Fitting a nanobody to a DUF3077 domain

A site built from strand, helix and loop poses a double chemical problem: exposed backbone needs hydrogen-bond partners, while oily side chains need cover from water. Our target, a DUF3077 domain-containing protein from Pasteurellaceae, presents both demands to a nanobody. Nothing here is measured; structures and outcomes alike are computed.

Target sequence: MTNQIPTHCALSLKNTGKLNSAIERAKAILTLIRNDGADSENLENGAFYTSEDVIRTALGVASDLLEQAEQSSKVDFYLTREGKGNE

Starting nanobody: EVQLVESGGGLVQPGGSLRLSCAASGSISSILLMAWYRQAPGKGRELVAGITSFGGAGYADSVKGRFTISRDNAKNTLYLQMNSLRPEDTAVYYCAFSKIFTMSEETTDYWGQGTLVTVSS

Predicted starting complex, target first:
Amino acid sequence: MTNQIPTHCALSLKNTGKLNSAIERAKAILTLIRNDGADSENLENGAFYTSEDVIRTALGVASDLLEQAEQSSKVDFYLTREGKGNE
Amino acid sequence: EVQLVESGGGLVQPGGSLRLSCAASGSISSILLMAWYRQAPGKGRELVAGITSFGGAGYADSVKGRFTISRDNAKNTLYLQMNSLRPEDTAVYYCAFSKIFTMSEETTDYWGQGTLVTVSS
Repeated sequence: MTNQIPTHCALSLKNTGKLNSAIERAKAILTLIRNDGADSENLENGAFYTSEDVIRTALGVASDLLEQAEQSSKVDFYLTREGKGNE
Repeated sequence: EVQLVESGGGLVQPGGSLRLSCAASGSISSILLMAWYRQAPGKGRELVAGITSFGGAGYADSVKGRFTISRDNAKNTLYLQMNSLRPEDTAVYYCAFSKIFTMSEETTDYWGQGTLVTVSS
């Protein structure tokens, strides 16, 4: 009978890459939205150059990316042999 | 500097429930991975559940479906909800915090002092 117990957990290298990529992409989209029209004297306060429909779509993509980041943050457990008995 | 204090352990009958708390003092902004370990007498320290600062959780097969790890960011507190407790769950439970996305007994940055859970009729 195996005496394996979980002793380690980690975010895998593959999942770390997915997490970092999703965060980077979401930040890029949000930066573009935040800066859209921000320094214009010719727009109403709080207005965007980009249309409302495109802004809403971009926010949706950023939200989806953040959800992907959460899903990629799940930890994996690793088993090792319990150190008892005659070794 | 982070100090971890566990609470909520005690004596409970099989089938019962307990909720463990791990209160953190100090800044936890650098913490990326939090976990509960347990150690029964004569056994190695066993990982029970872990959760990242992004909310992704994982569980040992022996506790899946019975235990839930969670955190309250406003209170800097890590929780372990333990349901359907069995005599095999008897152990000292430790919370552990890590500044990286890897945790082991050797790489954990901060440990609590432990809280005893006894499951016995």

Numbering runs sequentially along each chain, not by an antibody scheme. Every substitution is in the binder, and each mutant is made from and compared with the reference, the best design so far.

1. Problem: Thr102, in the binder's CDR3 loop, rests against target Ala10. How would p.Thr102Ile change predicted engagement? Solution: It strengthens modelled engagement, and Ile102 joins the reference. The new side chain only grazes target Cys9 and Ala10, so contacts don't explain the gain. Isoleucine keeps threonine's strand-friendly branching, and a less polar residue may suit this spot.

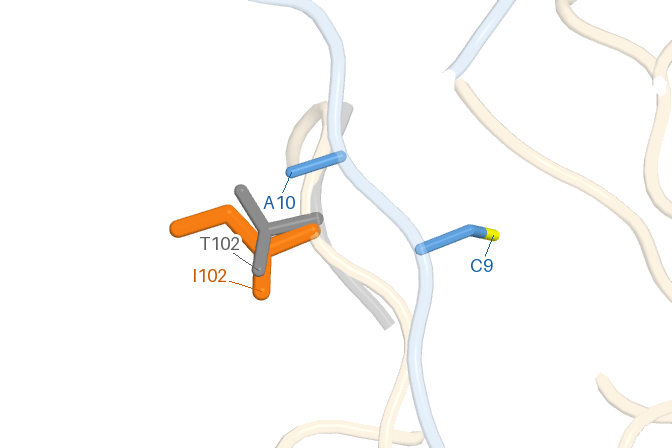
The p.Thr102Ile substitution beside Cys9 and Ala10, with the old side chain gray, the new one orange and target residues blue. Each close-up shows one of several predicted models, with close polar atoms joined by dashes; only those that persist from model to model count as bonds in the text.

2. Problem: Gly56 in CDR2 hydrogen-bonds through its backbone to target Ser73. Would you expect p.Gly56Lys to help? Solution: No, it should hinder engagement severely. The mutant has no reliable modelled placement. Glycine may allow a close approach or backbone bend that lysine cannot.

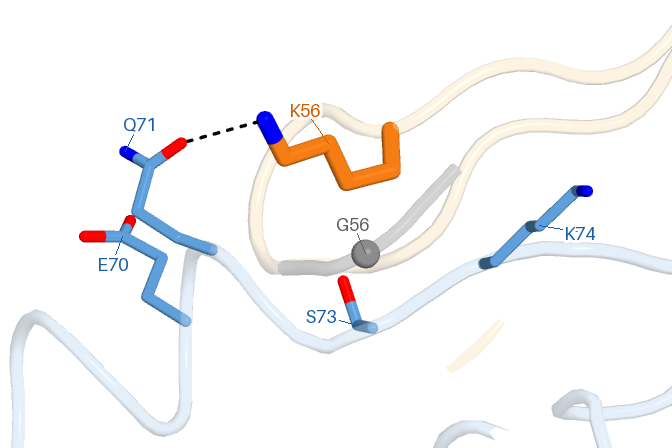
The p.Gly56Lys substitution with target Glu70, Gln71, Ser73 and Lys74.

3. Problem: In CDR3, Ile102 grazes target Cys9 and Ala10, while Met103 lies against Cys9 and pairs with it backbone to backbone. Would I regret ordering p.Ile102Phe with p.Met103Tyr? Solution: Probably; predicted binding gets far worse, and the pose becomes uncertain. Two aromatic rings may crowd the strand pairing, though neither can be blamed individually.

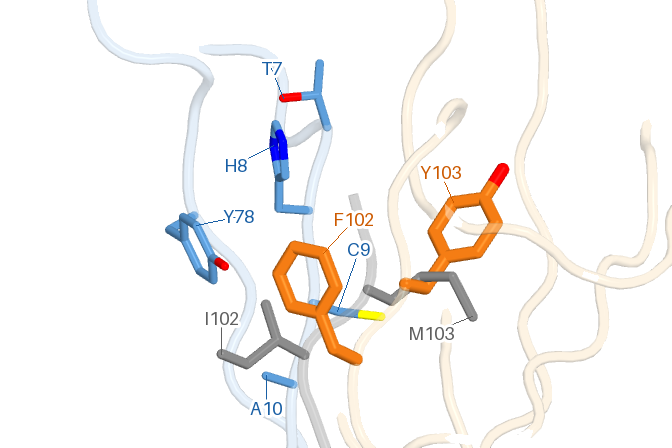
The p.Ile102Phe and p.Met103Tyr substitutions with target Thr7, His8, Cys9 and Ala10.

4. Problem: Binder Ile102 makes only glancing contact with target Cys9 and Ala10. Would swapping the reference for p.Ile102Val improve our hit? Solution: No, it is predicted to be a lateral change, so isoleucine stays. Valine brushes the same residues. Both are branched and nonpolar, and isoleucine's extra carbon seems dispensable.

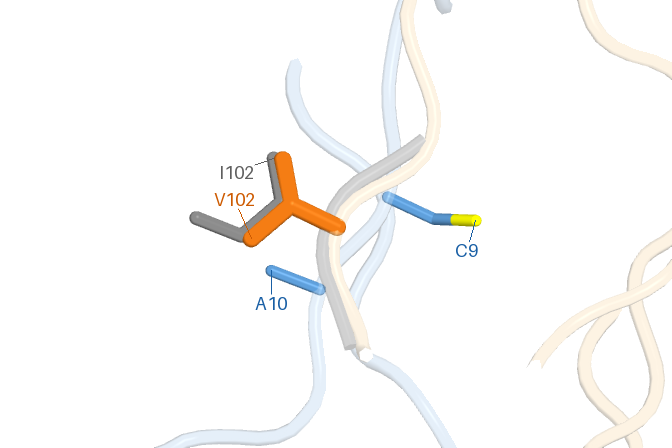
The p.Ile102Val substitution with target Cys9 and Ala10.

5. Problem: Leu33 in CDR1 sits against target Cys9. How does p.Leu33Phe compare with the reference? Solution: It is predicted to underperform by a wide margin, with no trustworthy pose. Both residues are hydrophobic, so shape is the likelier issue: a rigid ring may not fit where leucine does.

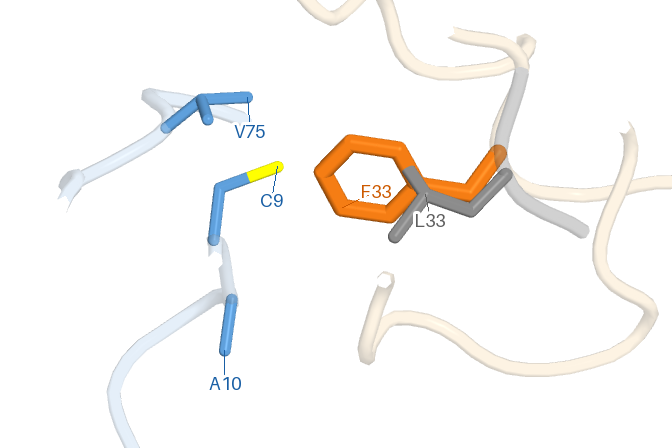
The p.Leu33Phe substitution with target Cys9, Ala10 and Val75.

6. Problem: In CDR3, Ile102 skims target Cys9 and Ala10, and Ser104 touches target His8. In what direction, if any, would p.Ile102Asp with p.Ser104Gly move binding? Solution: Downward, in the prediction, and the binding arrangement is unresolved. Aspartate adds charge and glycine adds flexibility, and both tend to disfavor strands. Either or both could be responsible.

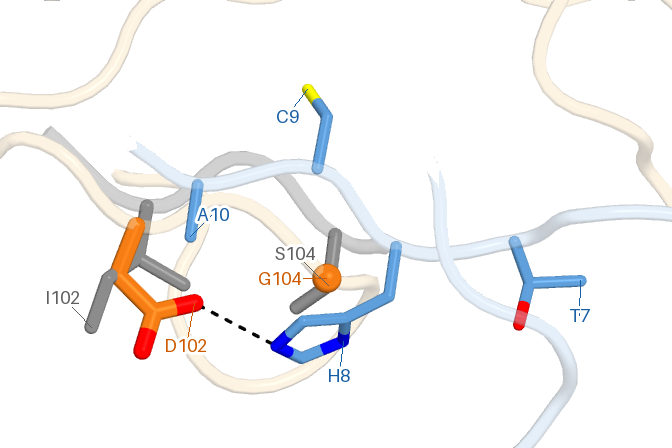
The p.Ile102Asp and p.Ser104Gly substitutions with target Thr7, His8, Cys9 and Ala10.

7. Problem: The backbone of binder Gly56 bonds to target Ser73. How would p.Gly56Gln change engagement? Solution: It sharply weakens predicted engagement, leaving no dependable pose. Neutral glutamine suffers as lysine does, which suggests that the trouble is bulk or backbone geometry more than charge.

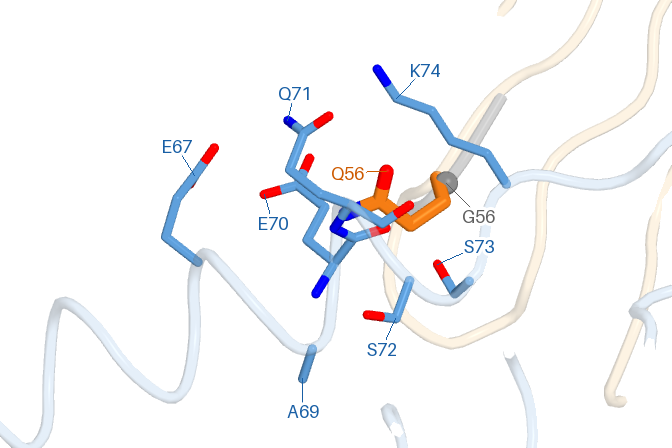
The p.Gly56Gln mutant laid onto the earlier design's pose, with target residues including Glu70, Ser73 and Lys74.

8. Problem: Tyr59 in CDR2 lightly brushes target Phe77. Would you expect p.Tyr59Trp to help? Solution: No, modelled engagement seems unaffected, and tyrosine stays. Tryptophan makes the same marginal contact, so its larger ring apparently finds little extra surface to cover.

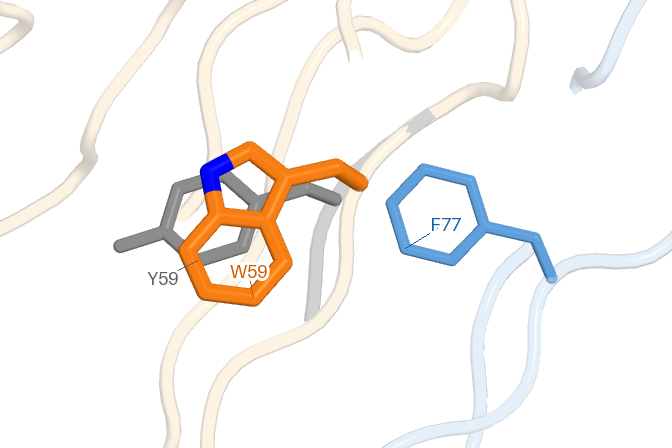
The p.Tyr59Trp substitution with target Phe77.

9. Problem: Ala57 in CDR2 just reaches target Lys74. Is p.Ala57Thr something I'd regret ordering? Solution: No, it improves predicted binding, and Thr57 is carried forward. Its backbone now hydrogen-bonds to the backbone of target Val75. Since the hydroxyl is not the partner, threonine may help by favoring an extended chain that lines up with the target.

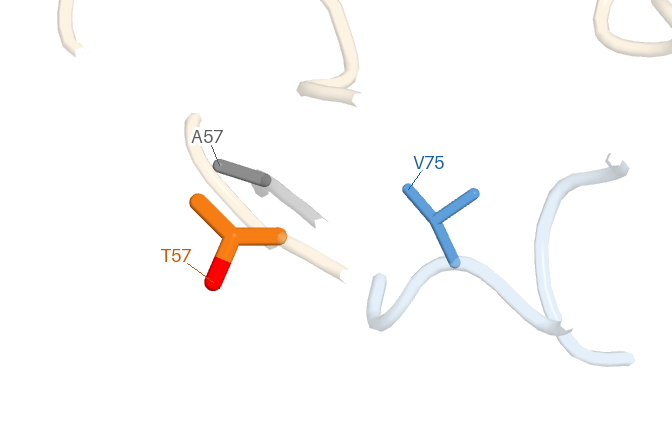
The p.Ala57Thr substitution with target Val75.

10. Problem: Binder Met103 shares a backbone hydrogen bond with target Cys9. Would switching to p.Met103Ile improve our hit? Solution: No, the prediction is a major setback, without a credible pose. A backbone bond can still depend on the side chain: slender methionine may fit a space that excludes branched isoleucine, and perhaps the earlier tyrosine too.

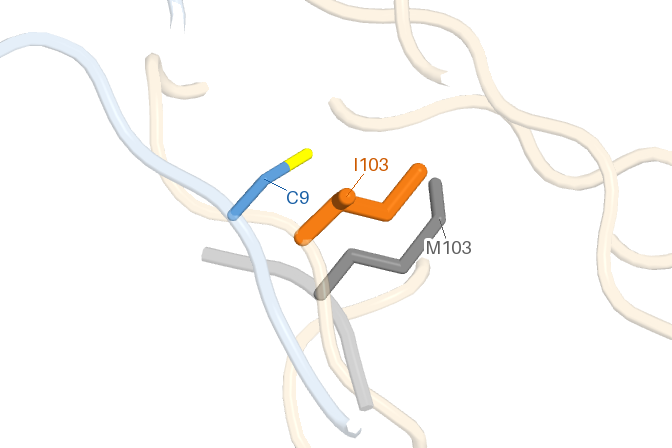
The p.Met103Ile substitution with target Cys9.

11. Problem: Phe101 in CDR3 leans on target Leu11 and bonds to it backbone to backbone. How does p.Phe101Leu measure up? Solution: It is predicted to fall far below the reference. Yet leucine keeps both interactions, and binder Glu46 gains contact with target Pro6. The contacts don't explain the loss; perhaps the ring fills this hydrophobic patch more completely.

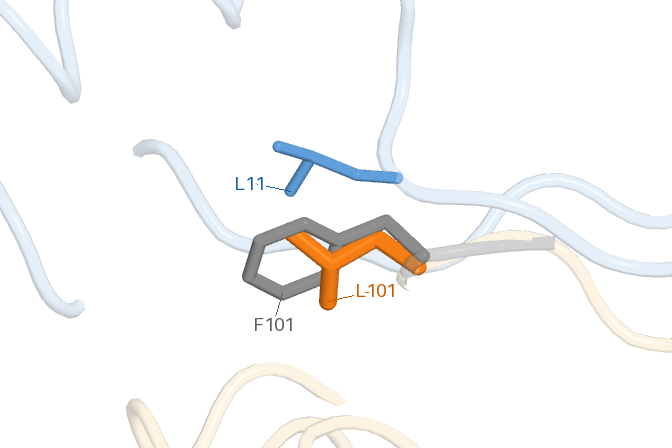
The p.Phe101Leu substitution with target Leu11.

12. Problem: Binder Tyr59 sits at the fringe of target Phe77. Which way, if any, would p.Tyr59Arg move binding? Solution: Predicted binding stays about level, and tyrosine remains. Arginine also just skims Phe77. With a larger ring and a positive charge both tolerated, this side chain probably contributes little to the interface.

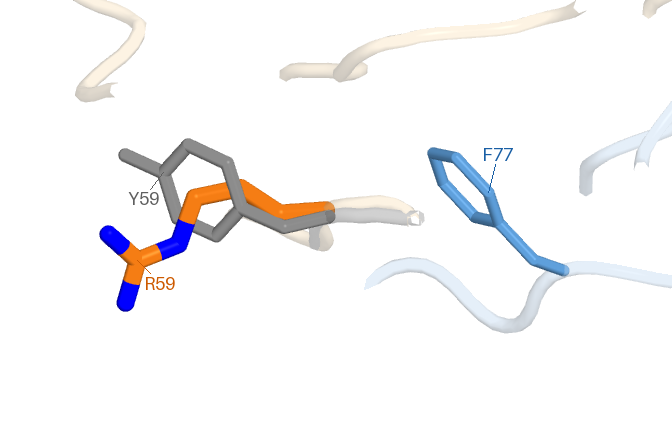
The p.Tyr59Arg substitution with target Phe77.

13. Problem: In CDR2, Gly56 bonds to target Ser73, and Gly58 grazes target Val75 and Phe77. How would p.Gly56Ala with p.Gly58Arg change engagement? Solution: It greatly weakens modelled engagement, and no convincing pose emerges. This fits a need for glycine at 56, but arginine could also crowd the target, so alanine's own effect is unknown.

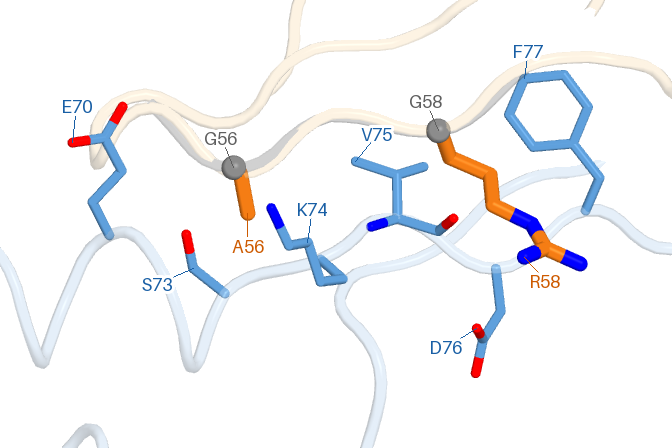
The p.Gly56Ala and p.Gly58Arg mutant laid onto the earlier design's pose, with target residues including Ser73, Val75 and Phe77.

14. Problem: Ser104 in CDR3 lies against target His8. Would you expect p.Ser104Asn to help? Solution: No, it is predicted to hinder engagement. Asparagine still touches His8, so the contacts offer no explanation. Its amide may be poorly satisfied here, or its backbone preferences may suit the neighboring strand pairing less well.

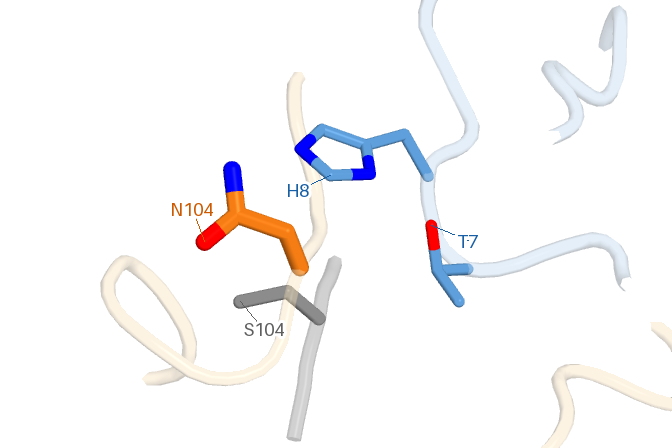
The p.Ser104Asn substitution with target Thr7 and His8.

15. Problem: With Thr57 in the reference, binder Leu33 touches both Cys9 and Val75 of the target. Would I regret ordering p.Leu33Phe in this background? Solution: Probably; predicted binding gets much worse. Phenylalanine reaches both residues, and binder Glu46 and Met103 gain contact with target Pro6 and Cys9, respectively. However, binder Phe101 loses its backbone bond to target Leu11, and binder Leu47 loses side-on contact with Pro6. The ring seems to shift the surrounding interface.

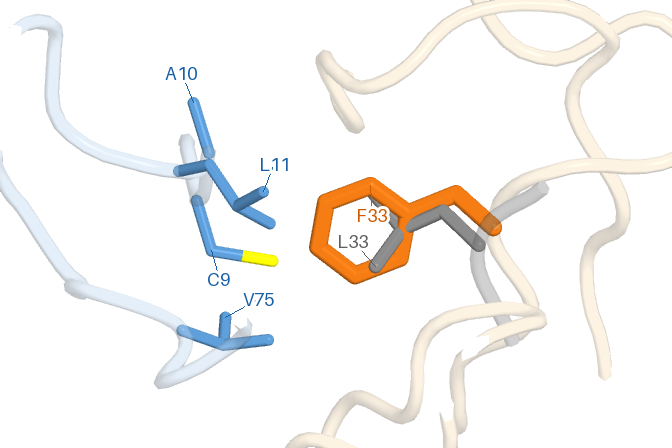
The p.Leu33Phe substitution with target Cys9, Ala10, Leu11 and Val75.

16. Problem: Gly50 in CDR2 scarcely reaches target Val75 and Phe77. Would adopting p.Gly50Thr improve our hit? Solution: Yes, it is a predicted improvement, and Thr50 enters the reference. Threonine nestles against both residues, plausibly filling a gap beside their oily side chains. Binder Glu46 gains contact with target Pro6, and Phe101 with target Leu19. In exchange, binder Leu33 leaves target Cys9 and Thr57 loses its backbone bond to Val75, so that bond appears dispensable.

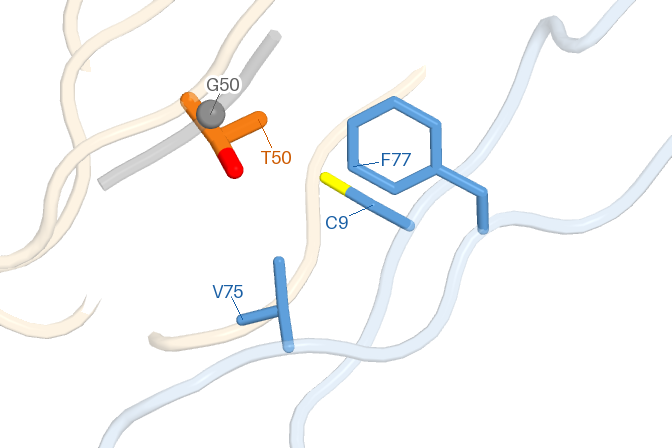
The p.Gly50Thr substitution with target Cys9, Val75 and Phe77.

17. Problem: Binder Ser104 still rests on target His8. How does p.Ser104Ile compare with the reference? Solution: It probably matches the reference in predicted binding, so serine stays. Isoleucine keeps the His8 contact. Size alone is therefore an unlikely explanation for asparagine's penalty, and the serine hydroxyl seems inessential.

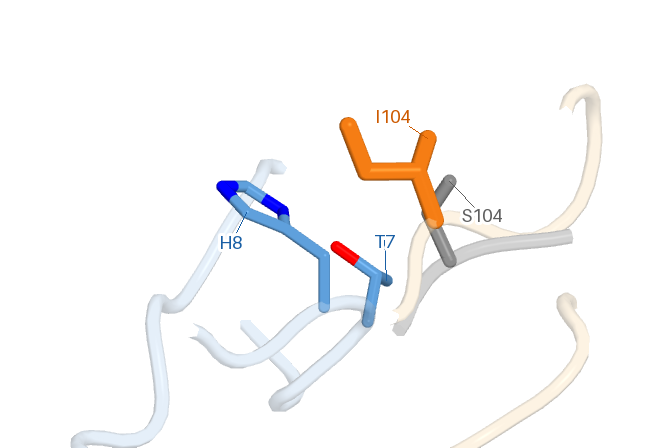
The p.Ser104Ile substitution with target Thr7 and His8.

18. Problem: In CDR2, Thr52 presses against target Ser73 and hydrogen-bonds to its side chain and backbone, while Gly58 grazes target Phe77. Which way would p.Thr52Ser with p.Gly58Ser move binding? Solution: Upward, by prediction, and both are kept. Ser52 retains only the bond to the Ser73 side chain. Ser58 bonds to the backbone of target Val75 and fits against Val75 and Phe77, while binder Phe101 and Met103 gain contact with target Ser73 and Cys9, respectively. A small hydroxyl side chain plausibly suits position 58, but neither substitution can be credited alone.

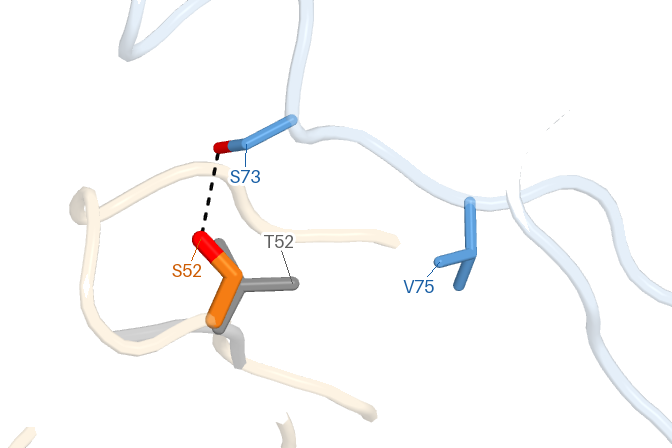
The p.Thr52Ser substitution with target Ser73 and Val75.

The best design overall combines p.Gly50Thr, p.Thr52Ser, p.Ala57Thr, p.Gly58Ser and p.Thr102Ile. Its predicted binding is far better than the starting nanobody's, and its interface is modelled with confidence.

Final nanobody: EVQLVESGGGLVQPGGSLRLSCAASGSISSILLMAWYRQAPGKGRELVATISSFGGTSYADSVKGRFTISRDNAKNTLYLQMNSLRPEDTAVYYCAFSKIFIMSEETTDYWGQGTLVTVSS

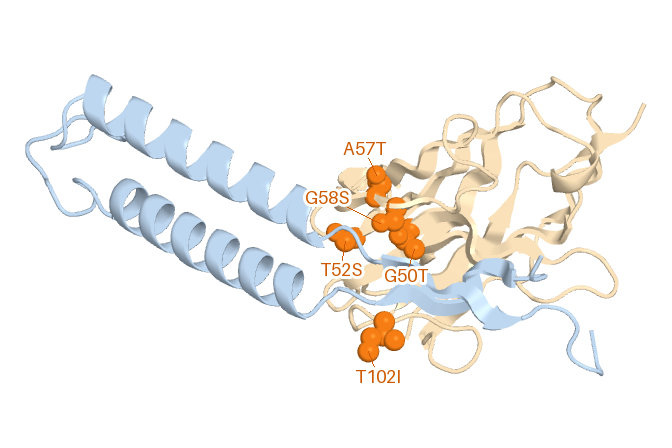
The whole final complex, with the target pale blue, the binder pale orange and side chains that differ from the start as orange spheres.

What does this target want? The predictions favor backbone pairing along its N-terminal stretch, with binder Leu47, Met103 and Phe101 bonding to target Pro6, Cys9 and Leu11, and binder Tyr37 to the backbone of target Thr7. They favor aromatic Phe101 over target Leu11 and Leu19, unbranched methionine at 103, and isoleucine or valine at 102. Binder Phe54 covers target Leu19 and Ile23, although it, Tyr37 and Leu47 go untested.

Around target Ser73, Val75 and Phe77, the predictions favor compact binder residues: glycine at 56, threonine at 50 and 57, and serines together at 52 and 58, with leucine at 33 alongside. Position 59 tolerates varied side chains, and 104 accepts serine or isoleucine. They disfavor phenylalanine at 33, long side chains at 56, leucine at 101, isoleucine at 103 and asparagine at 104. The paired changes to aromatics at 102 and 103, Asp102 with Gly104, and Ala56 with Arg58 are also predicted to be worth avoiding.